# Side-chain swaps in a minibinder against the putative N-acetyltransferase YafP

The starting design was a helical minibinder of 76 residues, modelled against the putative N-acetyltransferase YafP from Phaeobacter. It lay across one target helix and the strands beside it.

Target sequence: MSDAAKGRLRAADPSDAAALARVFFRAIHIGAASAYDDAQRNAWCPAMPPTERFEDRLRDGRRTWVWVMPFNGEEQPVAFIDLQSKGDGLGHIDMLFCDPDVAGQGIASRLFTYLEQFARELRLTCLRVEASELAAPLFKSRGFVVLERQDIRRNNVTLHNYRMEKHL

Starting binder: DDSAEEIIEILADAFDDEEERRAFIAQWRRIRERARRRGRNDPEVRAMLREMARKFPEIFRNFGLDNPLEFLLELL

Folding the sequences together gives this model.
């Protein structure tokens, strides 16, 4: 357990929304700098997302889990993963982000381990994700296969990700 | 296997009280050992899982588990 690894997993609730927006912003602009240039990161995340965007996500029927860690006597979310049921046994992982200050401590892997078991309990038969360069190695190590590399254009900037799947 | 033990550790991380944490893990291990010998569908294994779910309800609610018994059965 790392010095900062006095954290734990829990289900998210709507009051986490501001923290999730912050983790999303920081993961993209700081964490993803090794794989995406400034223009790409700005196209992906042009500004701190409004808190209500994450409130809406947390209330739309998806399942979200957070990793929380103590800061100043308060537990604060520093990573999250979510799962959408898409029908016909298909689950979609829409987001997986970890604050760069705690990256490399196995947090994303633990979030996925829990999500995968939850998906099996729901009797899902397939998980899909559009993984960034940073996330793709985790999903490959967990048995996902790359179906294709996708190019997405935003404001004359091309962002790429990898459409991946794992049969359960 | 490795995944099931990792998940139990993730759940156990939620305990503030070390004695409760150890009791939770100890109960899981007793259930797993009996399931190894008798099969996961053994009536006593299922009764032990219900007792575990009843004894530690806050943990399962904290993780958003609507059906803790089914979740634990899938881990076996």
């Amino acid at each position: 357990m790392s010095d900062a690894a006095k954290g734990r997993l829990r289900a998210a609730d709507p009051s986490d929304a501001a923290a999730l927006a912050r983790v999303f912003f920081r993961a993209i602009h700081i964490g993803a700098a090794s794989a995406y240039d400034d223009a790409q990161r700005n196209a992906w995340c042009p500004a701190m997302p409004p808190t209500e965007r994450f409130e809406d996500r947390l209330r739309d029927g998806r399942r979200t889990w957070v990793w929380v860690m103590p800061f100043n006597g308060e537990e604060q979310p520093v990573a999250f993963i979510d799962l959408q049921s898409k029908g016909d046994g298909l689950g979609h992982i829409d987001m997986l982000f970890c604050d760069p200050d705690v990256a490399g401590q196995g947090i994303a892997s633990r979030l996925f381990t829990y999500l995968e078991q939850f998906a099996r309990e729901l009797r899902l038969t397939c998980l899909r994700v559009e993984a960034s360069e940073l996330a793709a190695p985790l999903f490959k190590s967990r048995g996902f296969v790359v179906l294709e590399r996708q190019d997405i254009r935003r404001n004359n900037v091309t962002l790429h990700n990898y459409r991946m799947e794992k049969h359960l | 296997d490795d995944s099931a033990e990792e998940i139990i550790e993730i759940l156990a991380d939620a305990f503030d009280d070390e004695e409760e944490r150890r009791a939770f893990i100890a109960q899981w291990r007793r259930i797993r050992e009996r399931a190894r010998r008798r099969g996961r569908n053994d009536p006593e294994v299922r009764a032990m899982l219900r007792e575990m779910a009843r004894k530690f309800p806050e943990i399962f609610r904290n993780f958003g588990l609507d059906n803790p018994l089914e979740f634990l059965l899938e881990l076996l």

Binder helix 1 set Glu6, Ile7, Ile10 and Asp13 against the target's Leu9, Arg110, Thr113 and Gln117. Asn62 and Phe63 in binder helix 4, with Gly64 in the next loop, made backbone hydrogen bonds to the target. Binder Leu65, Phe71 and Leu75 covered target Tyr114, Gln117 and Phe118, while binder Glu70 paired with target Arg123.

All structures and outcomes here were computed, and none was measured. Each candidate was built on the best design so far, called the baseline, and compared with it. Swaps always refer to binder residues.

## 1. D13Y/L65R

Asp13, in binder helix 1, formed a salt bridge with target Arg110, and Leu65, in the binder loop, rested on target Phe118. Introduced into this binder, D13Y/L65R was a large setback for predicted binding, and the baseline stood.

The candidate could not be placed reliably on the target. Tyrosine removed a negative charge beside an arginine, while arginine put a charge where a hydrophobic side chain had met an aromatic ring. Either could have been responsible.

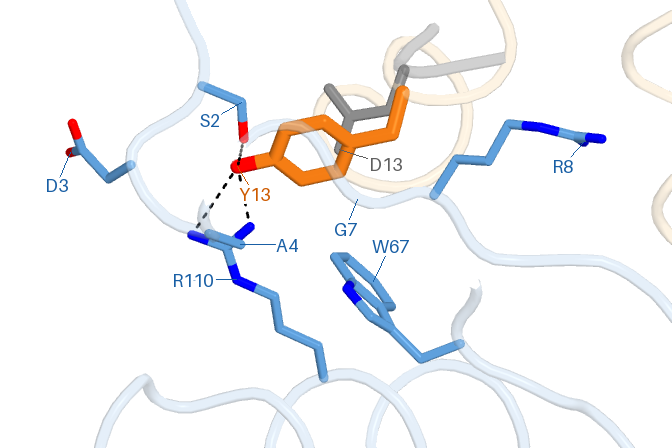
D13Y near target Arg8 and Arg110, with the old side chain in gray, the new one in orange and target residues in blue. Dashes in these pictures mark polar contacts in a single prediction; the description keeps to bonds found in a majority of the models.

## 2. A14N/N41D

Binder Ala14, in helix 1, only grazed target Arg8, and the loop residue Asn41 had no lasting contact with the target. For the A14N/N41D variant, predicted affinity rose, and it became the baseline.

Asn14 lay against target Arg8 and hydrogen-bonded both to it and to the backbone of Leu9. An amide can donate and accept hydrogen bonds, which suits the polar groups along a strand. Asp41 stayed clear of the target, so Asn14 was the likelier contributor, although neither swap was tested alone.

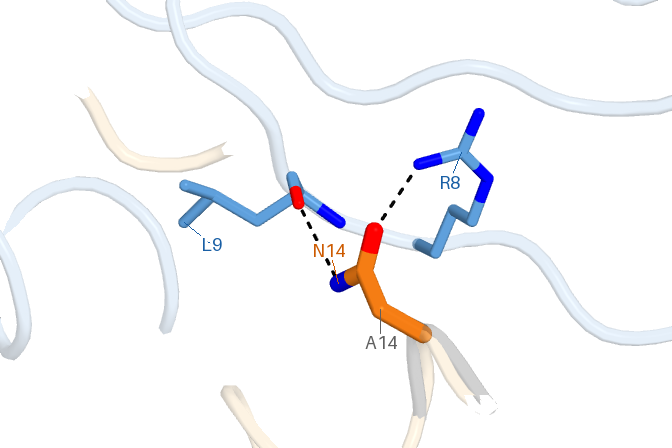
A14N beside target Arg8 and Leu9.

## 3. I10Y/D13Y

In binder helix 1, Ile10 sat against target Leu9 and Arg110, and Asp13 paired with the same arginine. The model indicated impaired binding for I10Y/D13Y, which was dropped.

No dependable binding pose emerged. Two large rings a helical turn apart may have crowded the surface, and the salt bridge from position 13 was no longer possible.

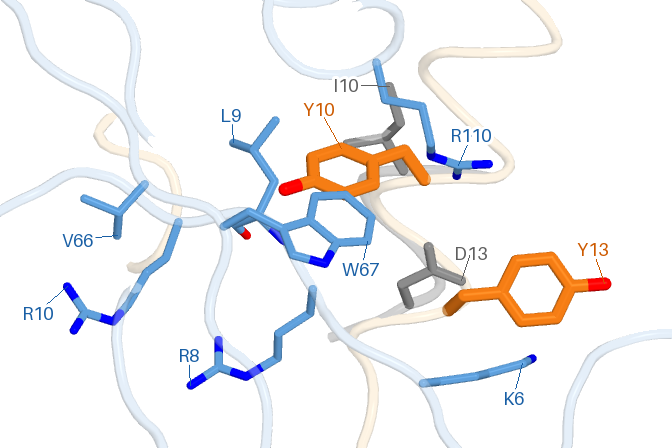
I10Y/D13Y laid onto the earlier design's pose, near target Arg8, Leu9 and Arg110.

## 4. D13E/L65G

This candidate altered binder Asp13, the helix 1 partner of target Arg110, and Leu65, the loop residue covering target Phe118. D13E/L65G was predicted to set binding back severely and was discarded.

Its placement on the target was uncertain. Glutamate kept the charge with a longer reach, whereas glycine removed the leucine side chain and could loosen the loop. Losing the cover over Phe118 was a plausible cause, but both candidates that changed position 65 also changed position 13.

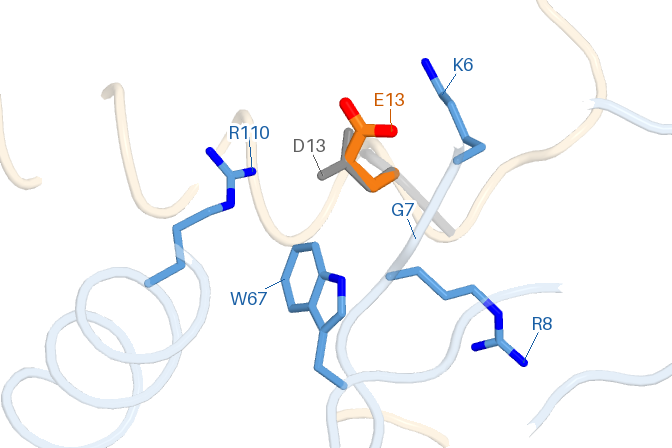
D13E near target Arg8 and Arg110.

## 5. E6Q/E70D

Binder Glu6, in helix 1, lay on target Thr113 and hydrogen-bonded to it. Glu70, in helix 5, only brushed target Glu121 in this baseline. With E6Q/E70D, computed affinity fell, so the baseline was kept.

Gln6 hardly reached Thr113, and Asp70 remained at the fringe of Glu121. The weakened Thr113 contact was the visible difference and may account for the decline, though the shorter acid at position 70 could have contributed.

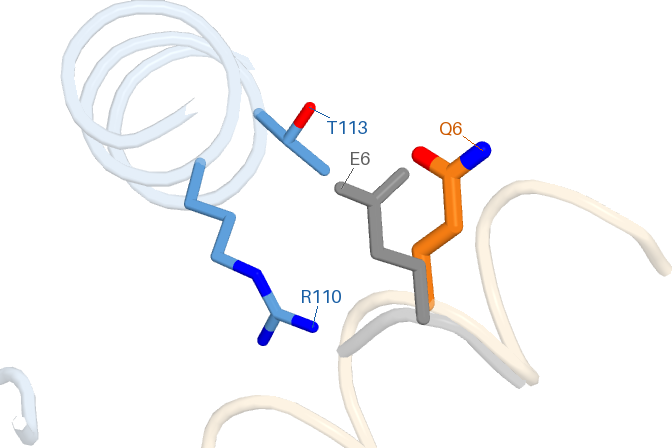
E6Q beside target Arg110 and Thr113.

## 6. N14A/N62A

Binder Asn14, in helix 1, hydrogen-bonded to target Arg8 and the Leu9 backbone. Asn62, in helix 4, made a backbone-to-backbone hydrogen bond with target Ala11. Modelling of N14A/N62A gave weaker binding, and both asparagines were retained.

Ala62 kept the bond to Ala11, which needs no side-chain atoms. Ala14 lost both hydrogen bonds and merely skimmed Arg8. This agreed with candidate 2 in suggesting a useful role for Asn14, without excluding a cost at position 62.

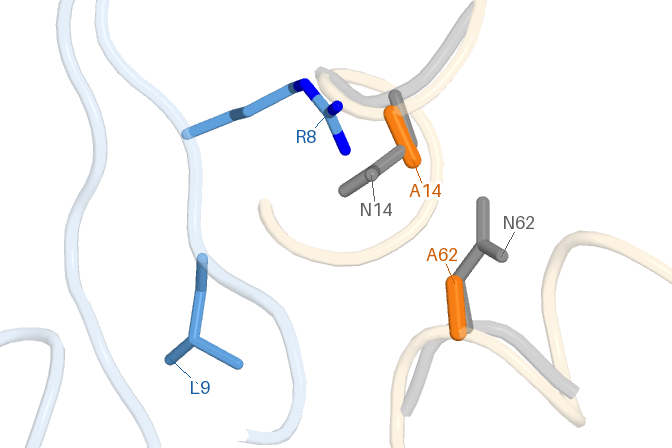
N14A/N62A with target Arg8 and Leu9.

## 7. N62T/F71Y

Binder Asn62 joined helix 4 to the backbone of target Ala11, and Phe71, in helix 5, pressed against target Tyr114, Gln117 and Glu121. In this binder, N62T/F71Y was a major predicted setback and was not kept.

The model found no trustworthy arrangement for the complex. Threonine branches close to the backbone and might have disturbed the local geometry, while tyrosine added a hydroxyl to a ring already in contact with several residues. This pair alone could not distinguish those effects.

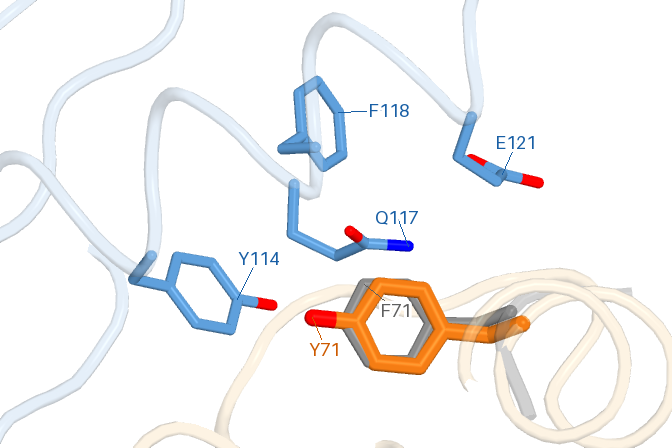
F71Y among target Tyr114, Gln117, Phe118 and Glu121.

## 8. I7H

Binder Ile7, in helix 1, nestled against Thr113, Tyr114 and Gln117 on the target helix. For the I7H variant, predicted affinity fell sharply, and isoleucine stayed.

There was no reliable pose to inspect. Histidine's flat, polar ring was probably a poor substitute for a branched hydrocarbon at this closely fitted position.

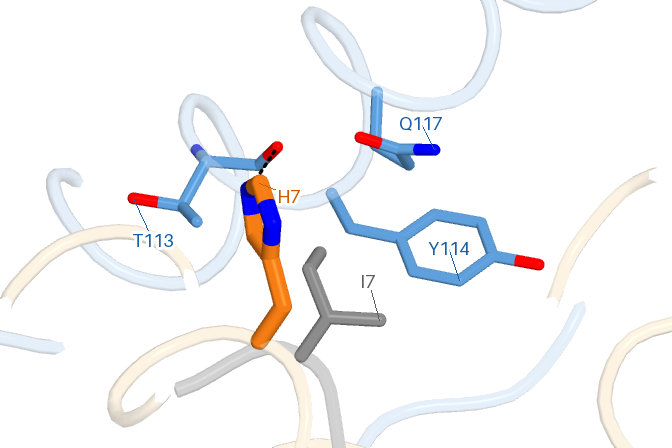
I7H beside target Thr113, Tyr114 and Gln117.

## 9. F63W

Binder Phe63, in helix 4, lay against target Leu9 and Tyr114, with its backbone hydrogen-bonded to target Trp65. The model output for F63W was greatly impaired binding, and the swap was rejected.

The binder no longer settled into a credible position. The larger indole may not have fitted between the target's strand and helix, where it could also have displaced the neighbouring backbone hydrogen bonds.

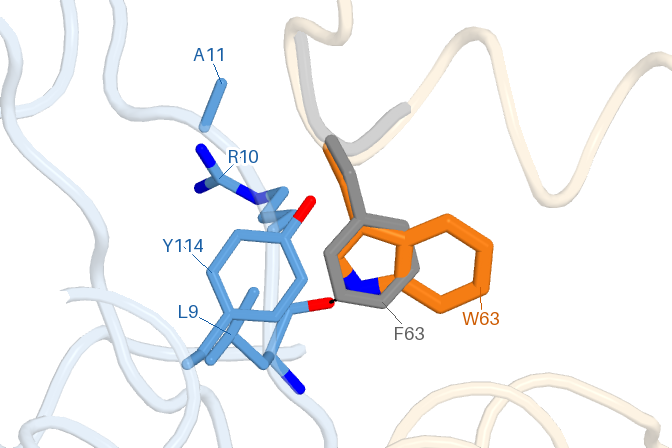
F63W near target Leu9, Ala11 and Tyr114.

## 10. N62F/L73I

Binder Asn62, in helix 4, bonded through its backbone to target Ala11, while Leu73, in helix 5, made no regular target contact. Introducing N62F/L73I was a setback for modelled binding, leaving the baseline unchanged.

The pose was too uncertain for contacts to explain the result. A bulky ring could have disturbed the fit along the strand, or the branched isoleucine could have affected the binder's own helix.

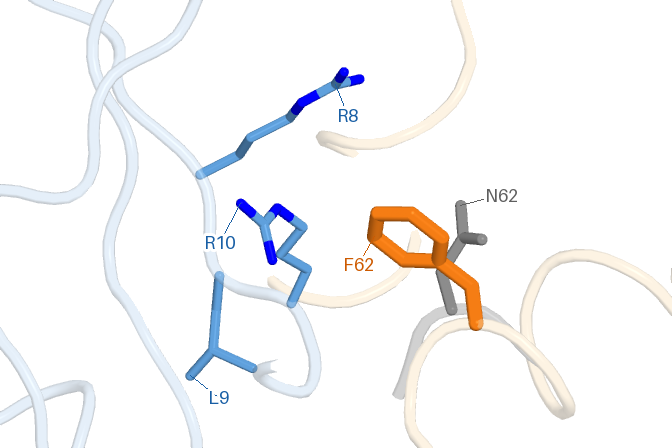
N62F near target Arg8, Leu9 and Arg10.

## 11. F71Y

Here the only change was at binder Phe71, the helix 5 residue touching target Tyr114, Gln117 and Glu121. Predicted affinity for the F71Y variant fell, so phenylalanine remained.

Tyr71 kept Gln117 and Glu121 but lost Tyr114, suggesting that the hydroxyl shifted the ring away from its aromatic partner. The decline was smaller than in candidate 7, implying that N62T had added a cost there.

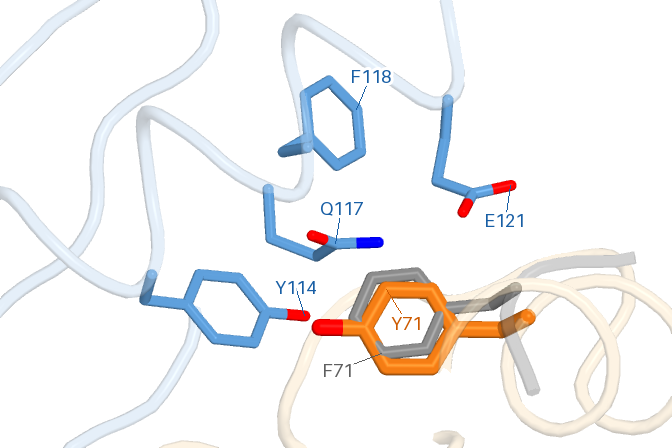
F71Y with target Tyr114, Gln117, Phe118 and Glu121.

## 12. F71T

Binder Phe71, spanning target Tyr114, Gln117 and Glu121 from helix 5, was next replaced by a small polar residue. The model pointed to poorer binding for F71T, which was set aside.

Thr71 touched and hydrogen-bonded to Glu121 but reached neither Tyr114 nor Gln117. Binder Leu65 also came away from target Phe118. The new hydrogen bond apparently could not repay the loss of packing across this patch.

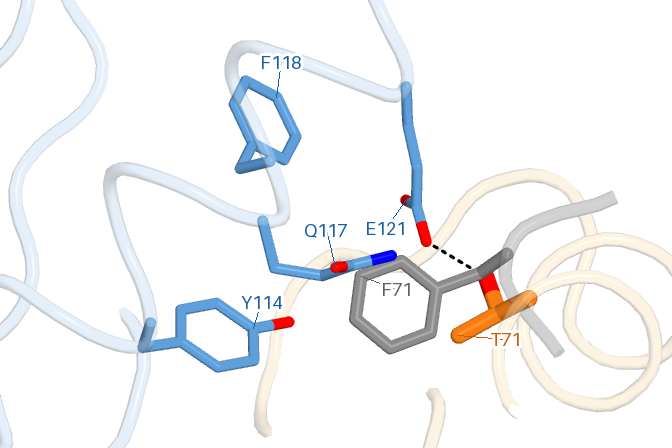
F71T with target Tyr114, Gln117, Phe118 and Glu121.

## 13. N62Y

Binder Asn62, in helix 4, contacted the target through its backbone bond to Ala11. On its own, N62Y was expected to weaken binding, and it was not carried forward.

Tyr62 preserved that bond and leaned on target Arg10, and binder Asp16 gained a salt bridge with target Arg8. However, binder Ile7 lost target Tyr114, and binder Asn14 lost its hydrogen bond to Arg8. The ring seems to have shifted helix 1, trading established contacts for less useful ones.

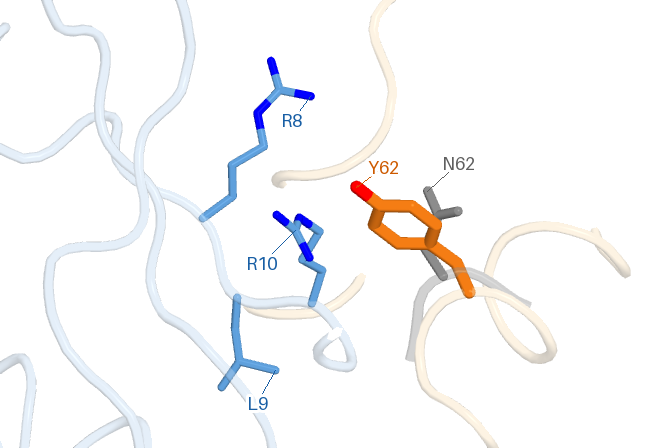
N62Y beside target Arg8, Leu9 and Arg10.

## 14. L11R

Binder Leu11, in helix 1, made only glancing contact with target Tyr114. For the L11R variant, computed affinity dropped steeply, and the baseline held.

No convincing pose was obtained, and so light a contact does not explain so large a loss. Arginine may have disrupted the binder's own hydrophobic packing or brought a charge into the nonpolar patch around Tyr114.

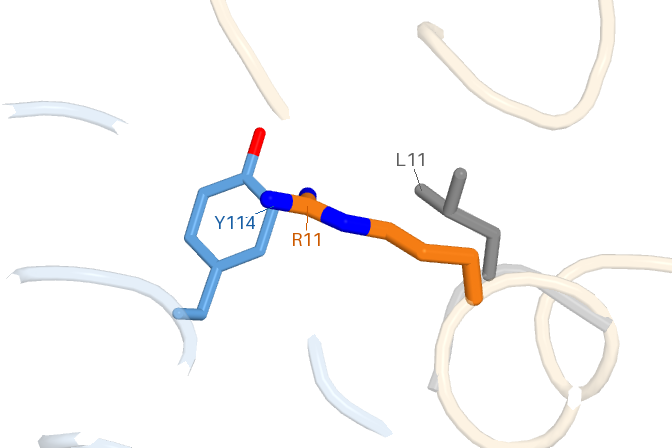
L11R laid onto the earlier design's pose, beside target Tyr114.

## 15. F63L

Binder Phe63, in helix 4, touched target Leu9 and Tyr114 and made a backbone hydrogen bond to target Trp65. The model gave greatly improved binding for F63L, which became the baseline.

Leu63 kept all these contacts and added a hydrogen bond from its backbone to Tyr114. Binder Asn14 no longer packed against target Arg8. Together with the tryptophan result, this suggested a hydrophobic site with limited room, where a smaller side chain let the backbone seat better.

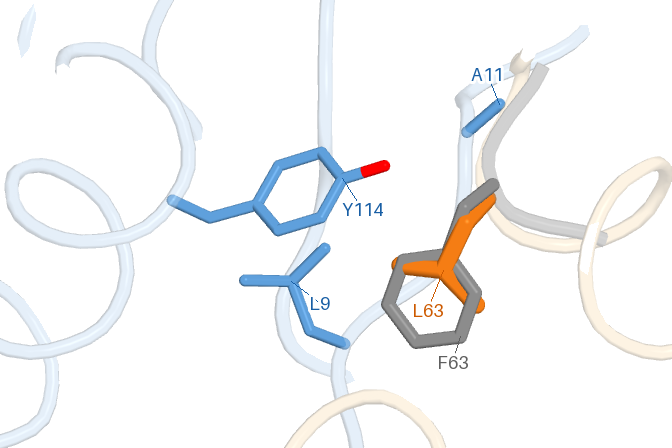
F63L among target Leu9, Ala11 and Tyr114.

## 16. E6K/E70M

In the new baseline, binder Glu6 in helix 1 formed a salt bridge with target Arg110 and lay on Thr113. Glu70, in helix 5, still just skirted target Glu121. Introduced together, E6K/E70M reduced predicted binding and were discarded.

Lys6 lost the salt bridge and scarcely met Thr113, while Met70 gained no real contact. A positive charge near Arg110 was probably unfavourable, and, as with Gln6, the Thr113 packing had faded. Position 70 had again changed too, so the cause was not isolated.

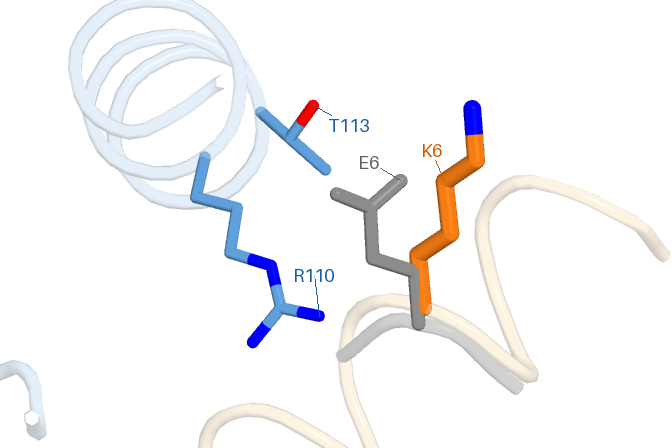
E6K beside target Arg110 and Thr113.

## 17. F71L

Binder Phe71 still bridged target Tyr114, Gln117 and Glu121 from helix 5. With F71L, modelled affinity fell relative to the baseline, and the swap was dropped.

Leu71 retained Gln117 and Glu121 but missed Tyr114, as tyrosine and threonine had. Binder Glu70 and Glu74 also came close to target Glu121, bringing like charges together. Hydrophobic character alone was apparently insufficient without phenylalanine's reach and shape.

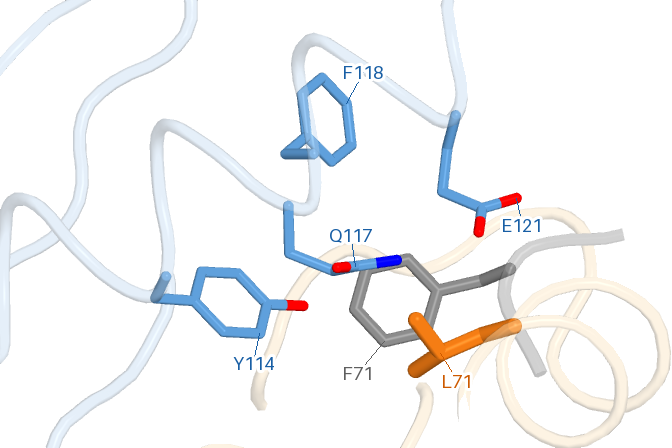
F71L with target Tyr114, Gln117, Phe118 and Glu121.

## 18. S3D/E6I

In binder helix 1, Ser3 had no persistent target contact, while Glu6 paired with target Arg110 and rested on Thr113. The prediction for S3D/E6I was improved binding, and it became the baseline.

Asp3 touched Thr113 and formed a salt bridge with target Arg142, although it also sat near the like charge of target Glu116. Ile6 packed against Arg110 and Thr113, keeping the threonine contact that glutamine and lysine had weakened. Binder Glu9 now supplied a salt bridge to Arg110. These contacts plausibly outweighed the repulsion, but the gain could not be assigned to either swap.

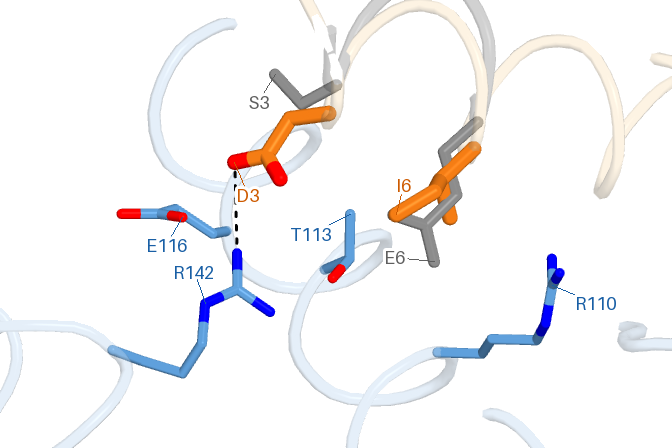
S3D/E6I with target Arg110, Thr113, Glu116 and Arg142.

## The final design and what YafP wants from a binder

Candidate 18 was the best design overall, carrying S3D/E6I/A14N/N41D/F63L. Its predicted binding was far better than that of the starting design, and its interface was modelled with confidence.

Final binder: DDDAEIIIEILADNFDDEEERRAFIAQWRRIRERARRRGRDDPEVRAMLREMARKFPEIFRNLGLDNPLEFLLELL

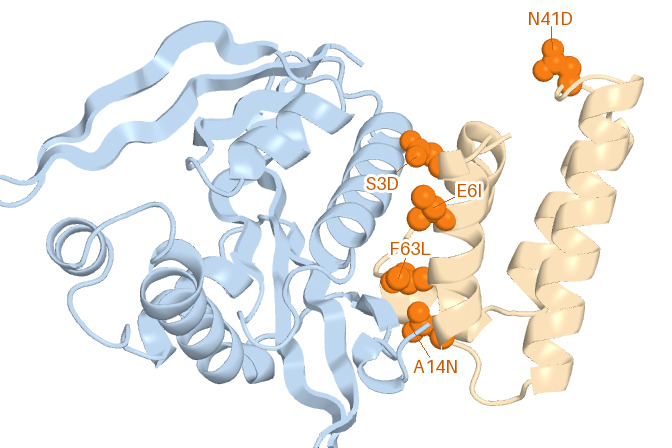
The whole final complex, with the target in pale blue, the binder in pale orange and side chains that differ from the start as orange spheres.

The predictions favored a closely fitted hydrophobic centre over target Leu9, Tyr114 and Phe118. Binder position 63 did best with leucine, ahead of phenylalanine and tryptophan. Position 71 did best with phenylalanine, the only residue tried there that reached Tyr114. Ile7 was preferred to histidine and Leu11 to arginine. Ile10 and Leu65 completed this surface, though they were changed only in pairs.

Around that centre, the favored design kept backbone hydrogen bonds from binder positions 62 to 64, an amide at 14 for target Arg8 and the Leu9 backbone, and a side chain at 6 that packed on target Thr113. Binder Asp3, Glu9 and Glu74 met target Arg142, Arg110 and Arg123 respectively. Asp13 ended beside target Arg8, and no candidate that replaced it improved, though all carried a second swap.

The predictions argued against polar or charged groups in the hydrophobic centre, extra bulk at positions 62 and 63, and new peripheral contacts gained at the expense of packing on target Tyr114.